Student: What surface does the binder cover on this target, the bacterial nucleotide binding protein PINc?

The target sequence: MKLVLDTNVLIAAFIARGTCHELLEHCALRHTIFISDFILNEFETNLVSKFGFTAEEAAAAAALVHTRAVMHSPEPLSERVCRDRDDDNVLALALAASADCIVTGDKDLLLLAQYRGLPVVAPGEFWQFENSYRR

The starting binder: MKKKKKKKKNKKNKEQLKEIFDDVKVLLKDSDDEEIQEVIDFIEKMIERHAKIGNEENAELLEEFKKELKKMLPQ

In silico complex, binder last:
């Protein structure tokens, strides 16, 4: 599958194991993870500002995520979709990458349920979604 | 004006941290006690870093999260 993990899911996966949670490693091995400069910069910035990482620690974490993912430079959406403009960047990436799924705990994105036939799935539901997709 | 901008920024920060905390709890749901304790130890370290630089809001939010993680342990 082609996956987009939002910034908060990436941070949570990193925090849950101190390096990488099994979800992130599994997705990197079994699927293709897509990221953008927006997601990677937001990830790095939030580790510093919210979790007290040093700039060096956050850059190292961002590098680990980057080595596990494929970078895309999406064009902005032609119209505003989400209440928070930053969430529109996640949708733009998913469209540009032709993603099969967005994995997010963000309630605004989850309320969309699907966007242009693109499933939006909570992290706790990913394994069930993955099993269904293989069929 | 300045106070209003800071207060709105703190509300957005709190909401974003809580979303991350919820995701961390979901990812730890099937983790053993040792794995959960490692995350608690990490959060304690981050609380300490925020306290040193005077970021009381994030230190308090991480203290609340630490209490939630401890509830996932049998004791």
């Amino acid at each position: 599958m082609k996956l987009v993990l939002d910034t908060n899911v990436l941070i949570a996966a990193f925090i849950a194991r101190g390096t990488c949670h099994e979800l992130l490693e599994h997705c990197a091995l079994r699927h293709t993870i897509f990221i953008s400069d927006f997601i990677l910069n937001e990830f790095e910035t939030n580790l510093v500002s919210k979790f007290g990482f040093t700039a060096e620690e956050a850059a190292a974490a961002a590098a680990l995520v980057h080595t596990r993912a494929v970078m895309h430079s999406p064009e902005p959406l032609s119209e505003r979709v989400c209440r928070d403009r930053d969430d529109d960047n996640v949708l733009a990436l998913a469209l540009a990458a032709s993603a099969d799924c967005i994995v997010t705990g963000d309630k605004d994105l989850l309320l969309l349920a699907q966007y242009r036939g693109l499933p939006v799935v909570a992290p706790g539901e990913f394994w069930q979604f993955e099993n269904s997709y293989r069929r | 004006m300045k106070k209003k901008k800071k207060k709105k920024k703190n509300k957005k920060n709190k909401e974003q941290l809580k979303e991350i905390f919820d995701d961390v709890k979901v990812l730890l749901k099937d983790s053993d006690d040792e794995e959960i304790q490692e995350v608690i130890d990490f959060i304690e370290k981050m609380i300490e870093r925020h306290a040193k630089i005077g970021n009381e809001e994030n230190a308090e939010l991480l203290e609340e999260f630490k209490k939630e993680l401890k509830k996932m342990l049998p004791q």

Tutor: It covers a largely nonpolar patch on the target, including I11, A12, I15, A16 and F51, with charged residues such as K50 and D106 around the rim. All the structures and binding outcomes here come from computation, and none from measurement.

Student: Does a mutant with the binder changes M46G and H50N improve binding, or is it a liability?

Tutor: Neither; it's predicted to be neutral, so the start remains the running best. In the second helix, glycine gives up methionine's packing on target F51, G52 and F53, while asparagine keeps the hydrogen bond to target K50's backbone. Binder F42 now reaches F51, which may compensate.

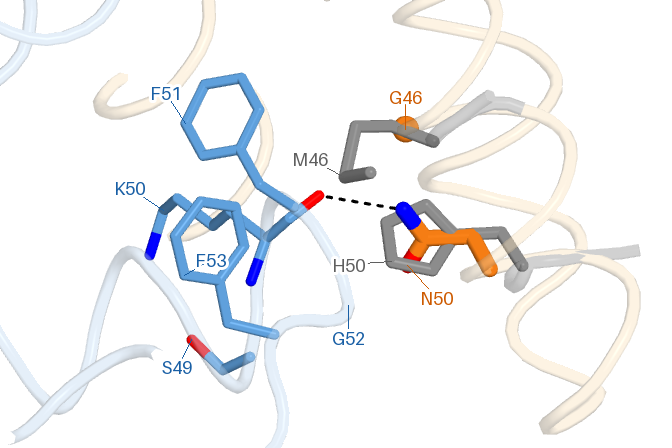
H50N and M46G near target K50, F51, G52 and F53, with old side chains gray, new ones orange and target residues blue. Each close-up shows one of several predicted models, with close polar atoms joined by dashes; the text counts only contacts that most of the models share.

Student: I'm tempted to drop E19Y with L27G. Would I miss a better binder?

Tutor: No, predicted binding declines sharply. In the first helix, L27 nestles against target A12, A13, A16, H21 and L23, and glycine has no side chain to fill that space. Tyrosine also trades a hydrogen bond to target N8 for packing on G105 and K107, so both changes may contribute.

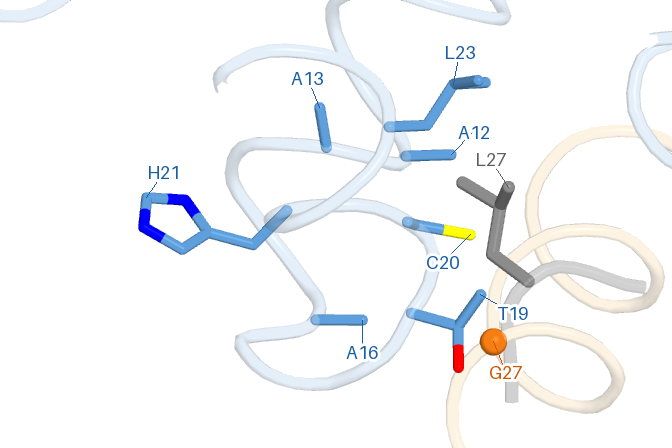
L27G beside target A12, A13, A16, H21 and L23.

Student: Is the interaction likely to be reinforced by L17K and V24T?

Tutor: No, the prediction is that it's undermined. Lysine bonds to target K50's backbone but loses leucine's packing on F51. Threonine shifts from target A12 toward A16, bringing a hydroxyl onto a nonpolar surface that probably suits it poorly.

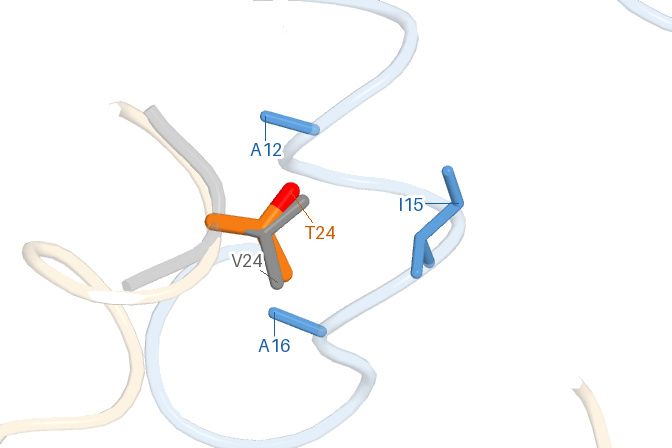
V24T beside target A12, I15 and A16.

Student: Do L27I and E35A help or hurt?

Tutor: They hurt predicted binding. Isoleucine packs on target A12 and P123 but misses the rest of leucine's site, suggesting that shape matters as well as greasiness. Binder position 35, in the second helix, makes little contact either way.

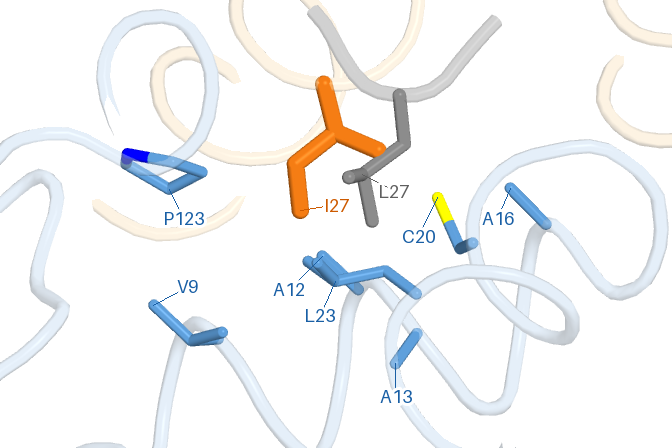
L27I near target A12, A16, L23 and P123.

Student: Would dropping I20Y with V39L cost me a better binder?

Tutor: No, it's modelled as binding far worse. Tyrosine keeps isoleucine's contacts with target N8, I11 and F51 and adds a hydrogen bond to N46, while leucine touches I15 instead of A16. Binder F21 and L28 lose their packing, so the larger side chains may disturb the fit.

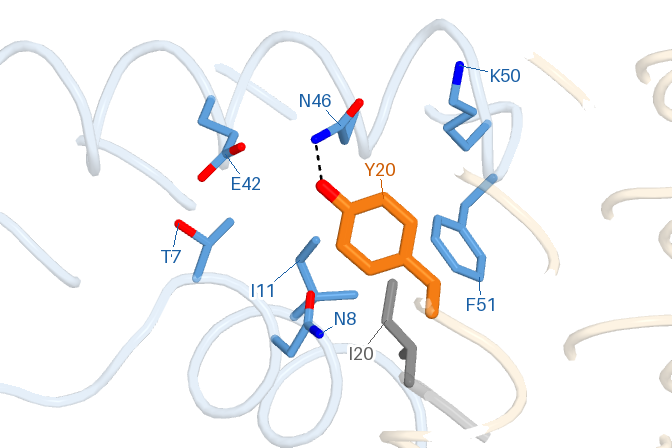
I20Y among target N8, I11, N46 and F51.

Student: Should L17D and L62A reinforce the interaction?

Tutor: No, they're predicted to undermine it severely. Aspartate forms a salt bridge with target K50, but both leucines had packed on F51, from the first and third helices, and neither replacement does. The binder shifts, and its N13 and Q16 lose their hydrogen bonds to K50. A salt bridge seems poor compensation.

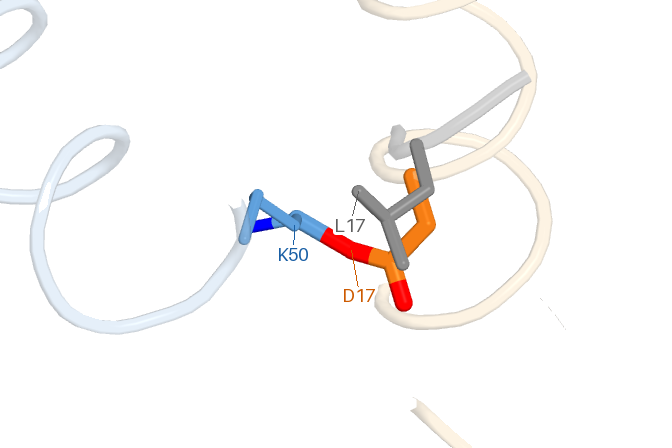
L17D beside target K50, with the old binder laid onto the new pose.

Student: Are D23E and L27Y an improvement or a liability?

Tutor: A liability, by prediction. Aspartate only grazes the target; glutamate reaches the backbone of V9 and G105 but approaches the like-charged D6. Tyrosine keeps much of leucine's packing, though contact with target H21 goes. Repulsion or bulk could outweigh the added contacts.

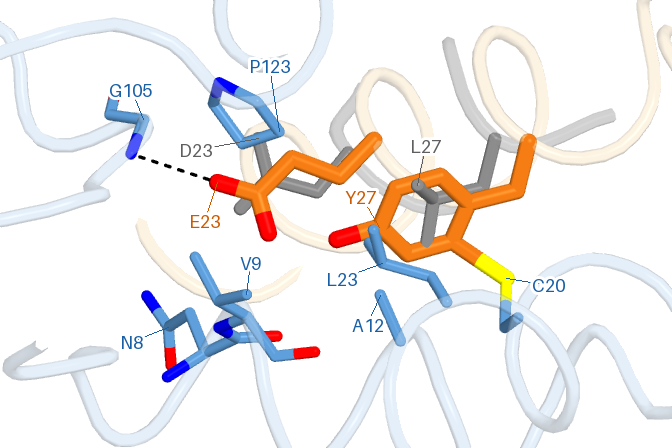
L27Y and D23E near target V9, A12, L23, G105 and P123.

Student: If I drop D23V with V39T, do I miss a better binder?

Tutor: Yes, keep it; it's predicted to bind better and becomes the running best. Valine packs on target V9, A12 and P123, nonpolar neighbors that aspartate hardly touches. Threonine swaps packing on target A16 for a hydrogen bond to R17's backbone, and binder E35 and E38 settle against R17. Either change could be responsible.

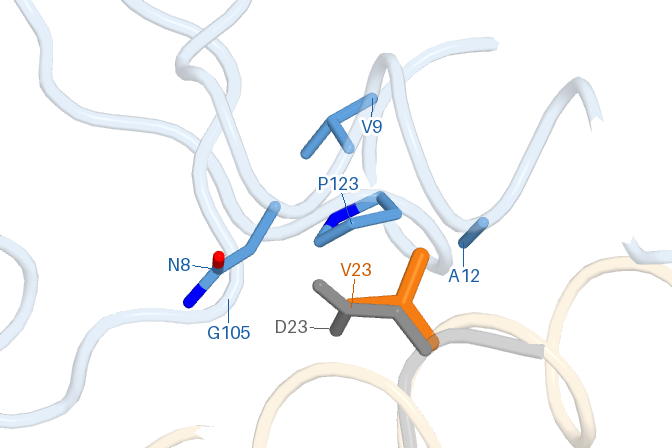
D23V beside target V9, A12 and P123.

Student: On that new base, are L27V and H50E likely to strengthen the interaction?

Tutor: No, they're expected to weaken it. Of leucine's partners, the shorter valine retains only target A16, probably leaving the site underfilled. Glutamate keeps histidine's hydrogen bond to target G52's backbone but loses contact with K50.

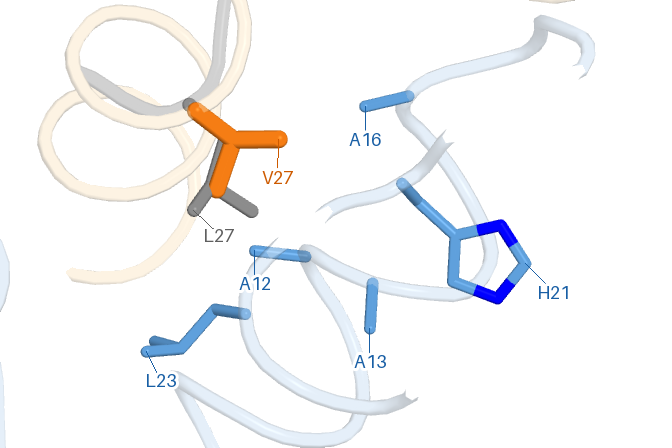
L27V near target A12, A13, A16, H21 and L23.

Student: Do E19R and V23S improve binding or set it back?

Tutor: They set it back in the model. Arginine turns a like-charge encounter with target D106 into a salt bridge, but loses the hydrogen bond to N8. Serine gives up valine's packing, and binder K12 loses its salt bridge to target D84. Those losses may outweigh the better charge match.

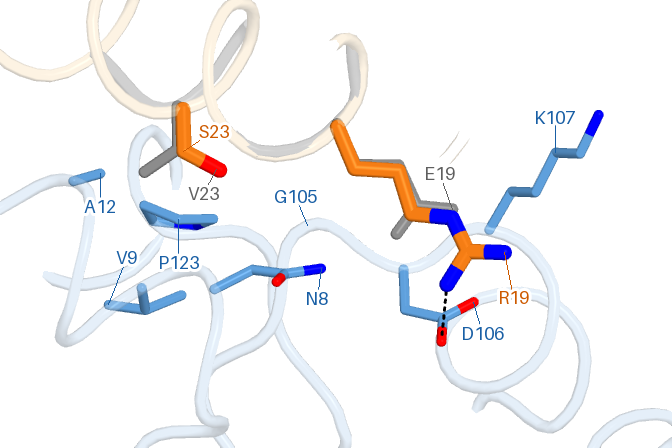
E19R and V23S near target V9, A12, D106 and P123.

Student: Can I drop E38D with N58V without missing anything better?

Tutor: Yes, drop it; computed binding declines. Aspartate still rests on target R17, as glutamate does. In the third helix, valine packs on target K50, but its side chain cannot replace asparagine's hydrogen bond to S49's backbone, which is the likelier cost.

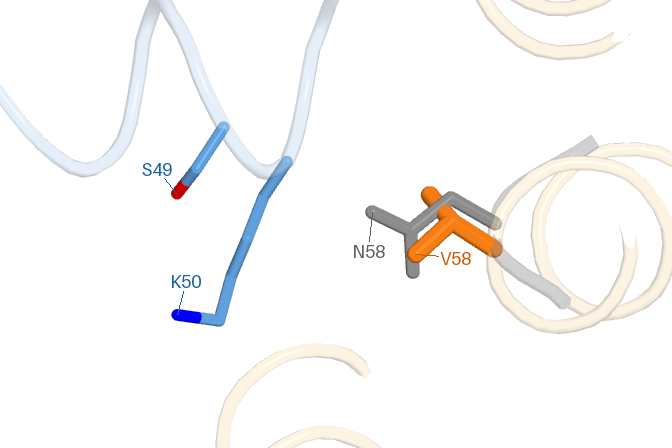
N58V beside target S49 and K50.

Student: Would L28F and E35Q reinforce the interaction?

Tutor: No, they're predicted to undermine it. Neutral glutamine stays against target R17 but forfeits the salt bridge. Phenylalanine packs on target A16 as leucine does, yet binder L27 loses that contact, perhaps crowded out by the ring.

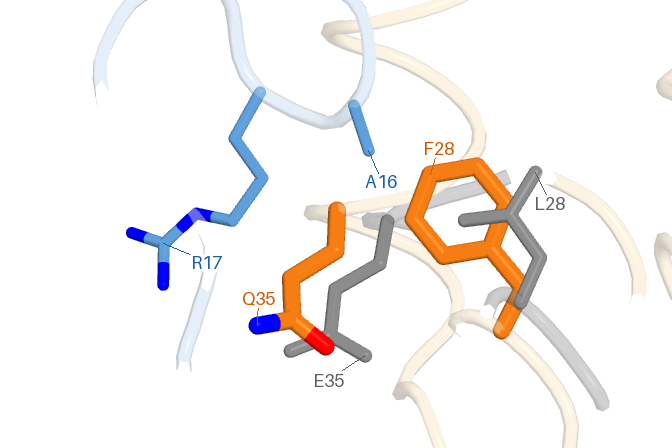
E35Q and L28F beside target A16 and R17.

Student: Are N13G and L27T an asset or a liability?

Tutor: A predicted liability. Glycine removes the first-helix asparagine's hydrogen bond to target K50. Position 27 now touches target T19 and C20 instead of leucine's partners, and threonine is probably too small and polar to substitute.

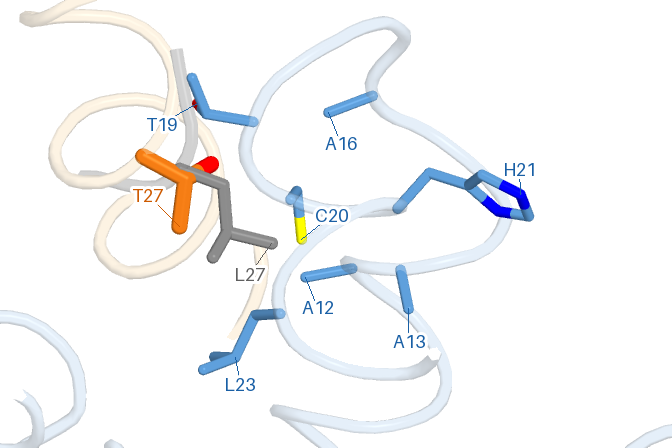
L27T near target A16, T19, C20 and H21.

Student: I'm inclined to discard E35A with N58M. Would I lose a better binder?

Tutor: No, expected binding falls. Alanine touches target R17 without a salt bridge, and methionine trades the hydrogen bond to target S49 for packing on K50. Nonpolar contact apparently doesn't make up for these polar links.

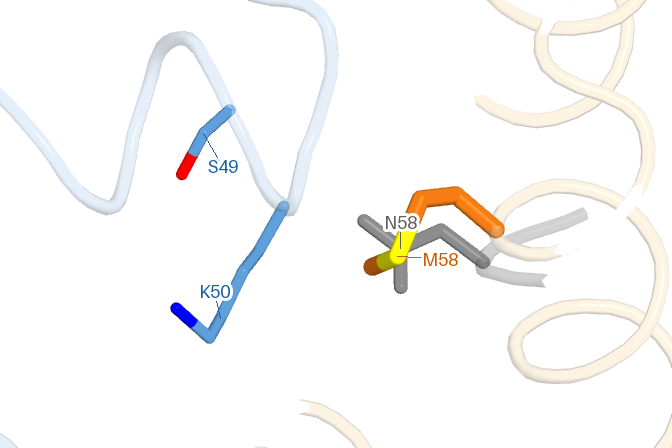
N58M beside target S49 and K50.

Student: Is the interaction likely to gain from E35D and L62T?

Tutor: No, it's modelled as weaker. Aspartate preserves the salt bridge to target R17, whereas threonine loses leucine's contact with F51. That points toward position 62, though the pair can't be separated.

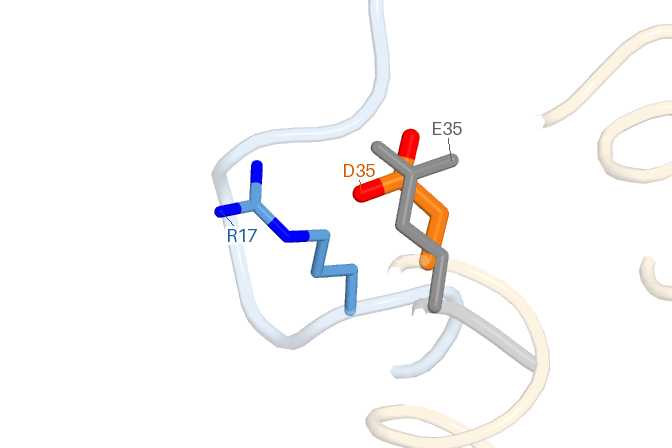
E35D beside target R17.

Student: Does combining L27T and N58M help or harm binding?

Tutor: It does major harm in the prediction. Threonine only brushes target A16, leaving leucine's site largely vacant, and methionine again lacks the bond to S49. Binder N13 also loses its hydrogen bond to target K50. Weakening separate parts of the interface together may explain the steep fall.

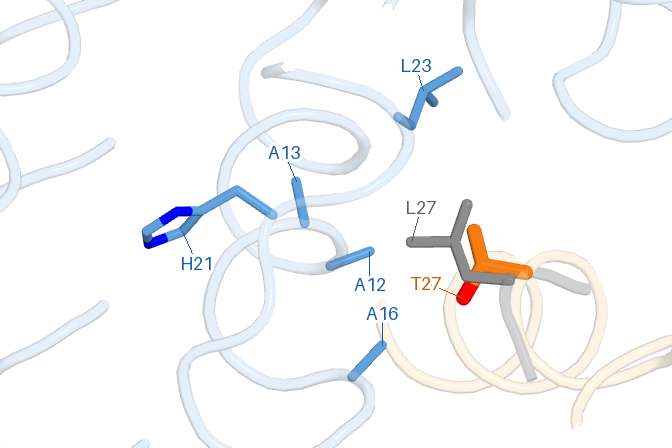
L27T near target A12, A13, A16, H21 and L23.

Student: Would leaving out E15K with L17M mean missing a better binder?

Tutor: Yes, predicted binding improves, and both changes join the running best. Glutamate at binder position 15 has no lasting contact, while lysine forms a salt bridge with target D108. Methionine preserves leucine's packing on target K50 and F51. The new charge pair is a plausible cause, though methionine may also fit better.

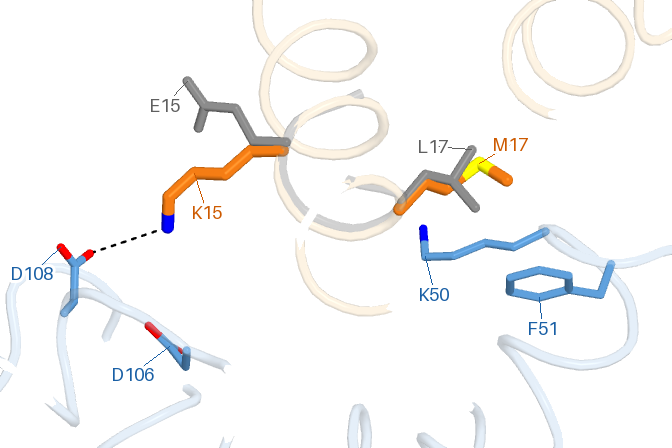
L17M and E15K near target K50, F51, D106 and D108.

Student: Are Q16E and H50N likely to reinforce that design's interaction?

Tutor: No, it's predicted to stay about as is, so neither is kept. Glutamate replaces a hydrogen bond to target K50 with a salt bridge but sits near the like-charged D84, which may cancel the benefit. Asparagine loses histidine's bonds to the target backbone at K50 and G52, with no evident net cost.

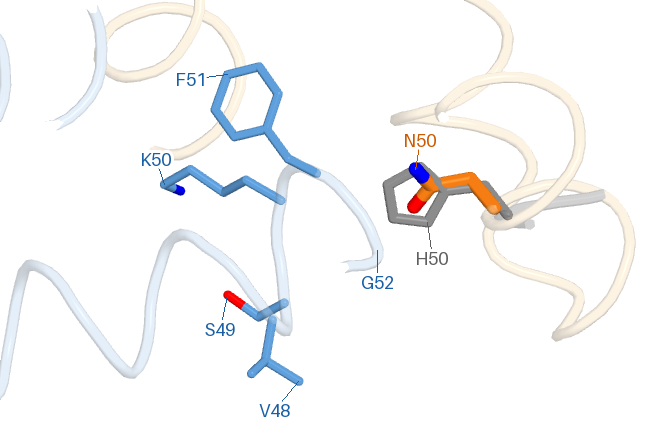
H50N near target S49, K50, F51 and G52.

Student: Which design comes out best overall?

Tutor: The one carrying E15K, L17M, D23V and V39T. It's predicted to bind far better than the start, with a confidently modelled interface.

Its sequence: MKKKKKKKKNKKNKKQMKEIFDVVKVLLKDSDDEEIQETIDFIEKMIERHAKIGNEENAELLEEFKKELKKMLPQ

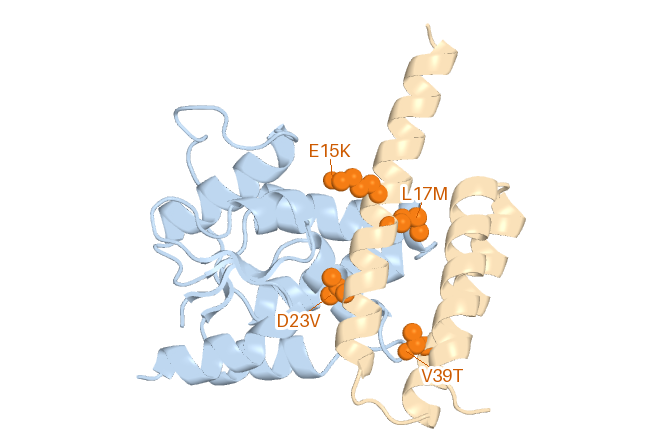
The whole final complex, with the target pale blue, the binder pale orange and side chains that differ from the start as orange spheres.

Student: So what does this target want from a binder?

Tutor: Changes came in pairs, so individual preferences are inferences. The predictions favor a well-fitted nonpolar core: binder I20, V23, V24 and L27 against the target surface around A12, and M17 and L62 against target F51. Leucine looks especially suited to position 27, since every mutant replacing it fares worse.

Around that core, they favor binder K12 and K15 facing target D84, D86 and D108, an acid at position 35 facing target R17, and hydrogen bonds from binder N13, T39 and N58 to target K50, R17 and S49. Binder positions 46 and 50 appear more forgiving.

They disfavor polar or shrunken core side chains, aromatic rings at binder positions 20, 27 and 28, and gaining a salt bridge at the expense of nonpolar packing.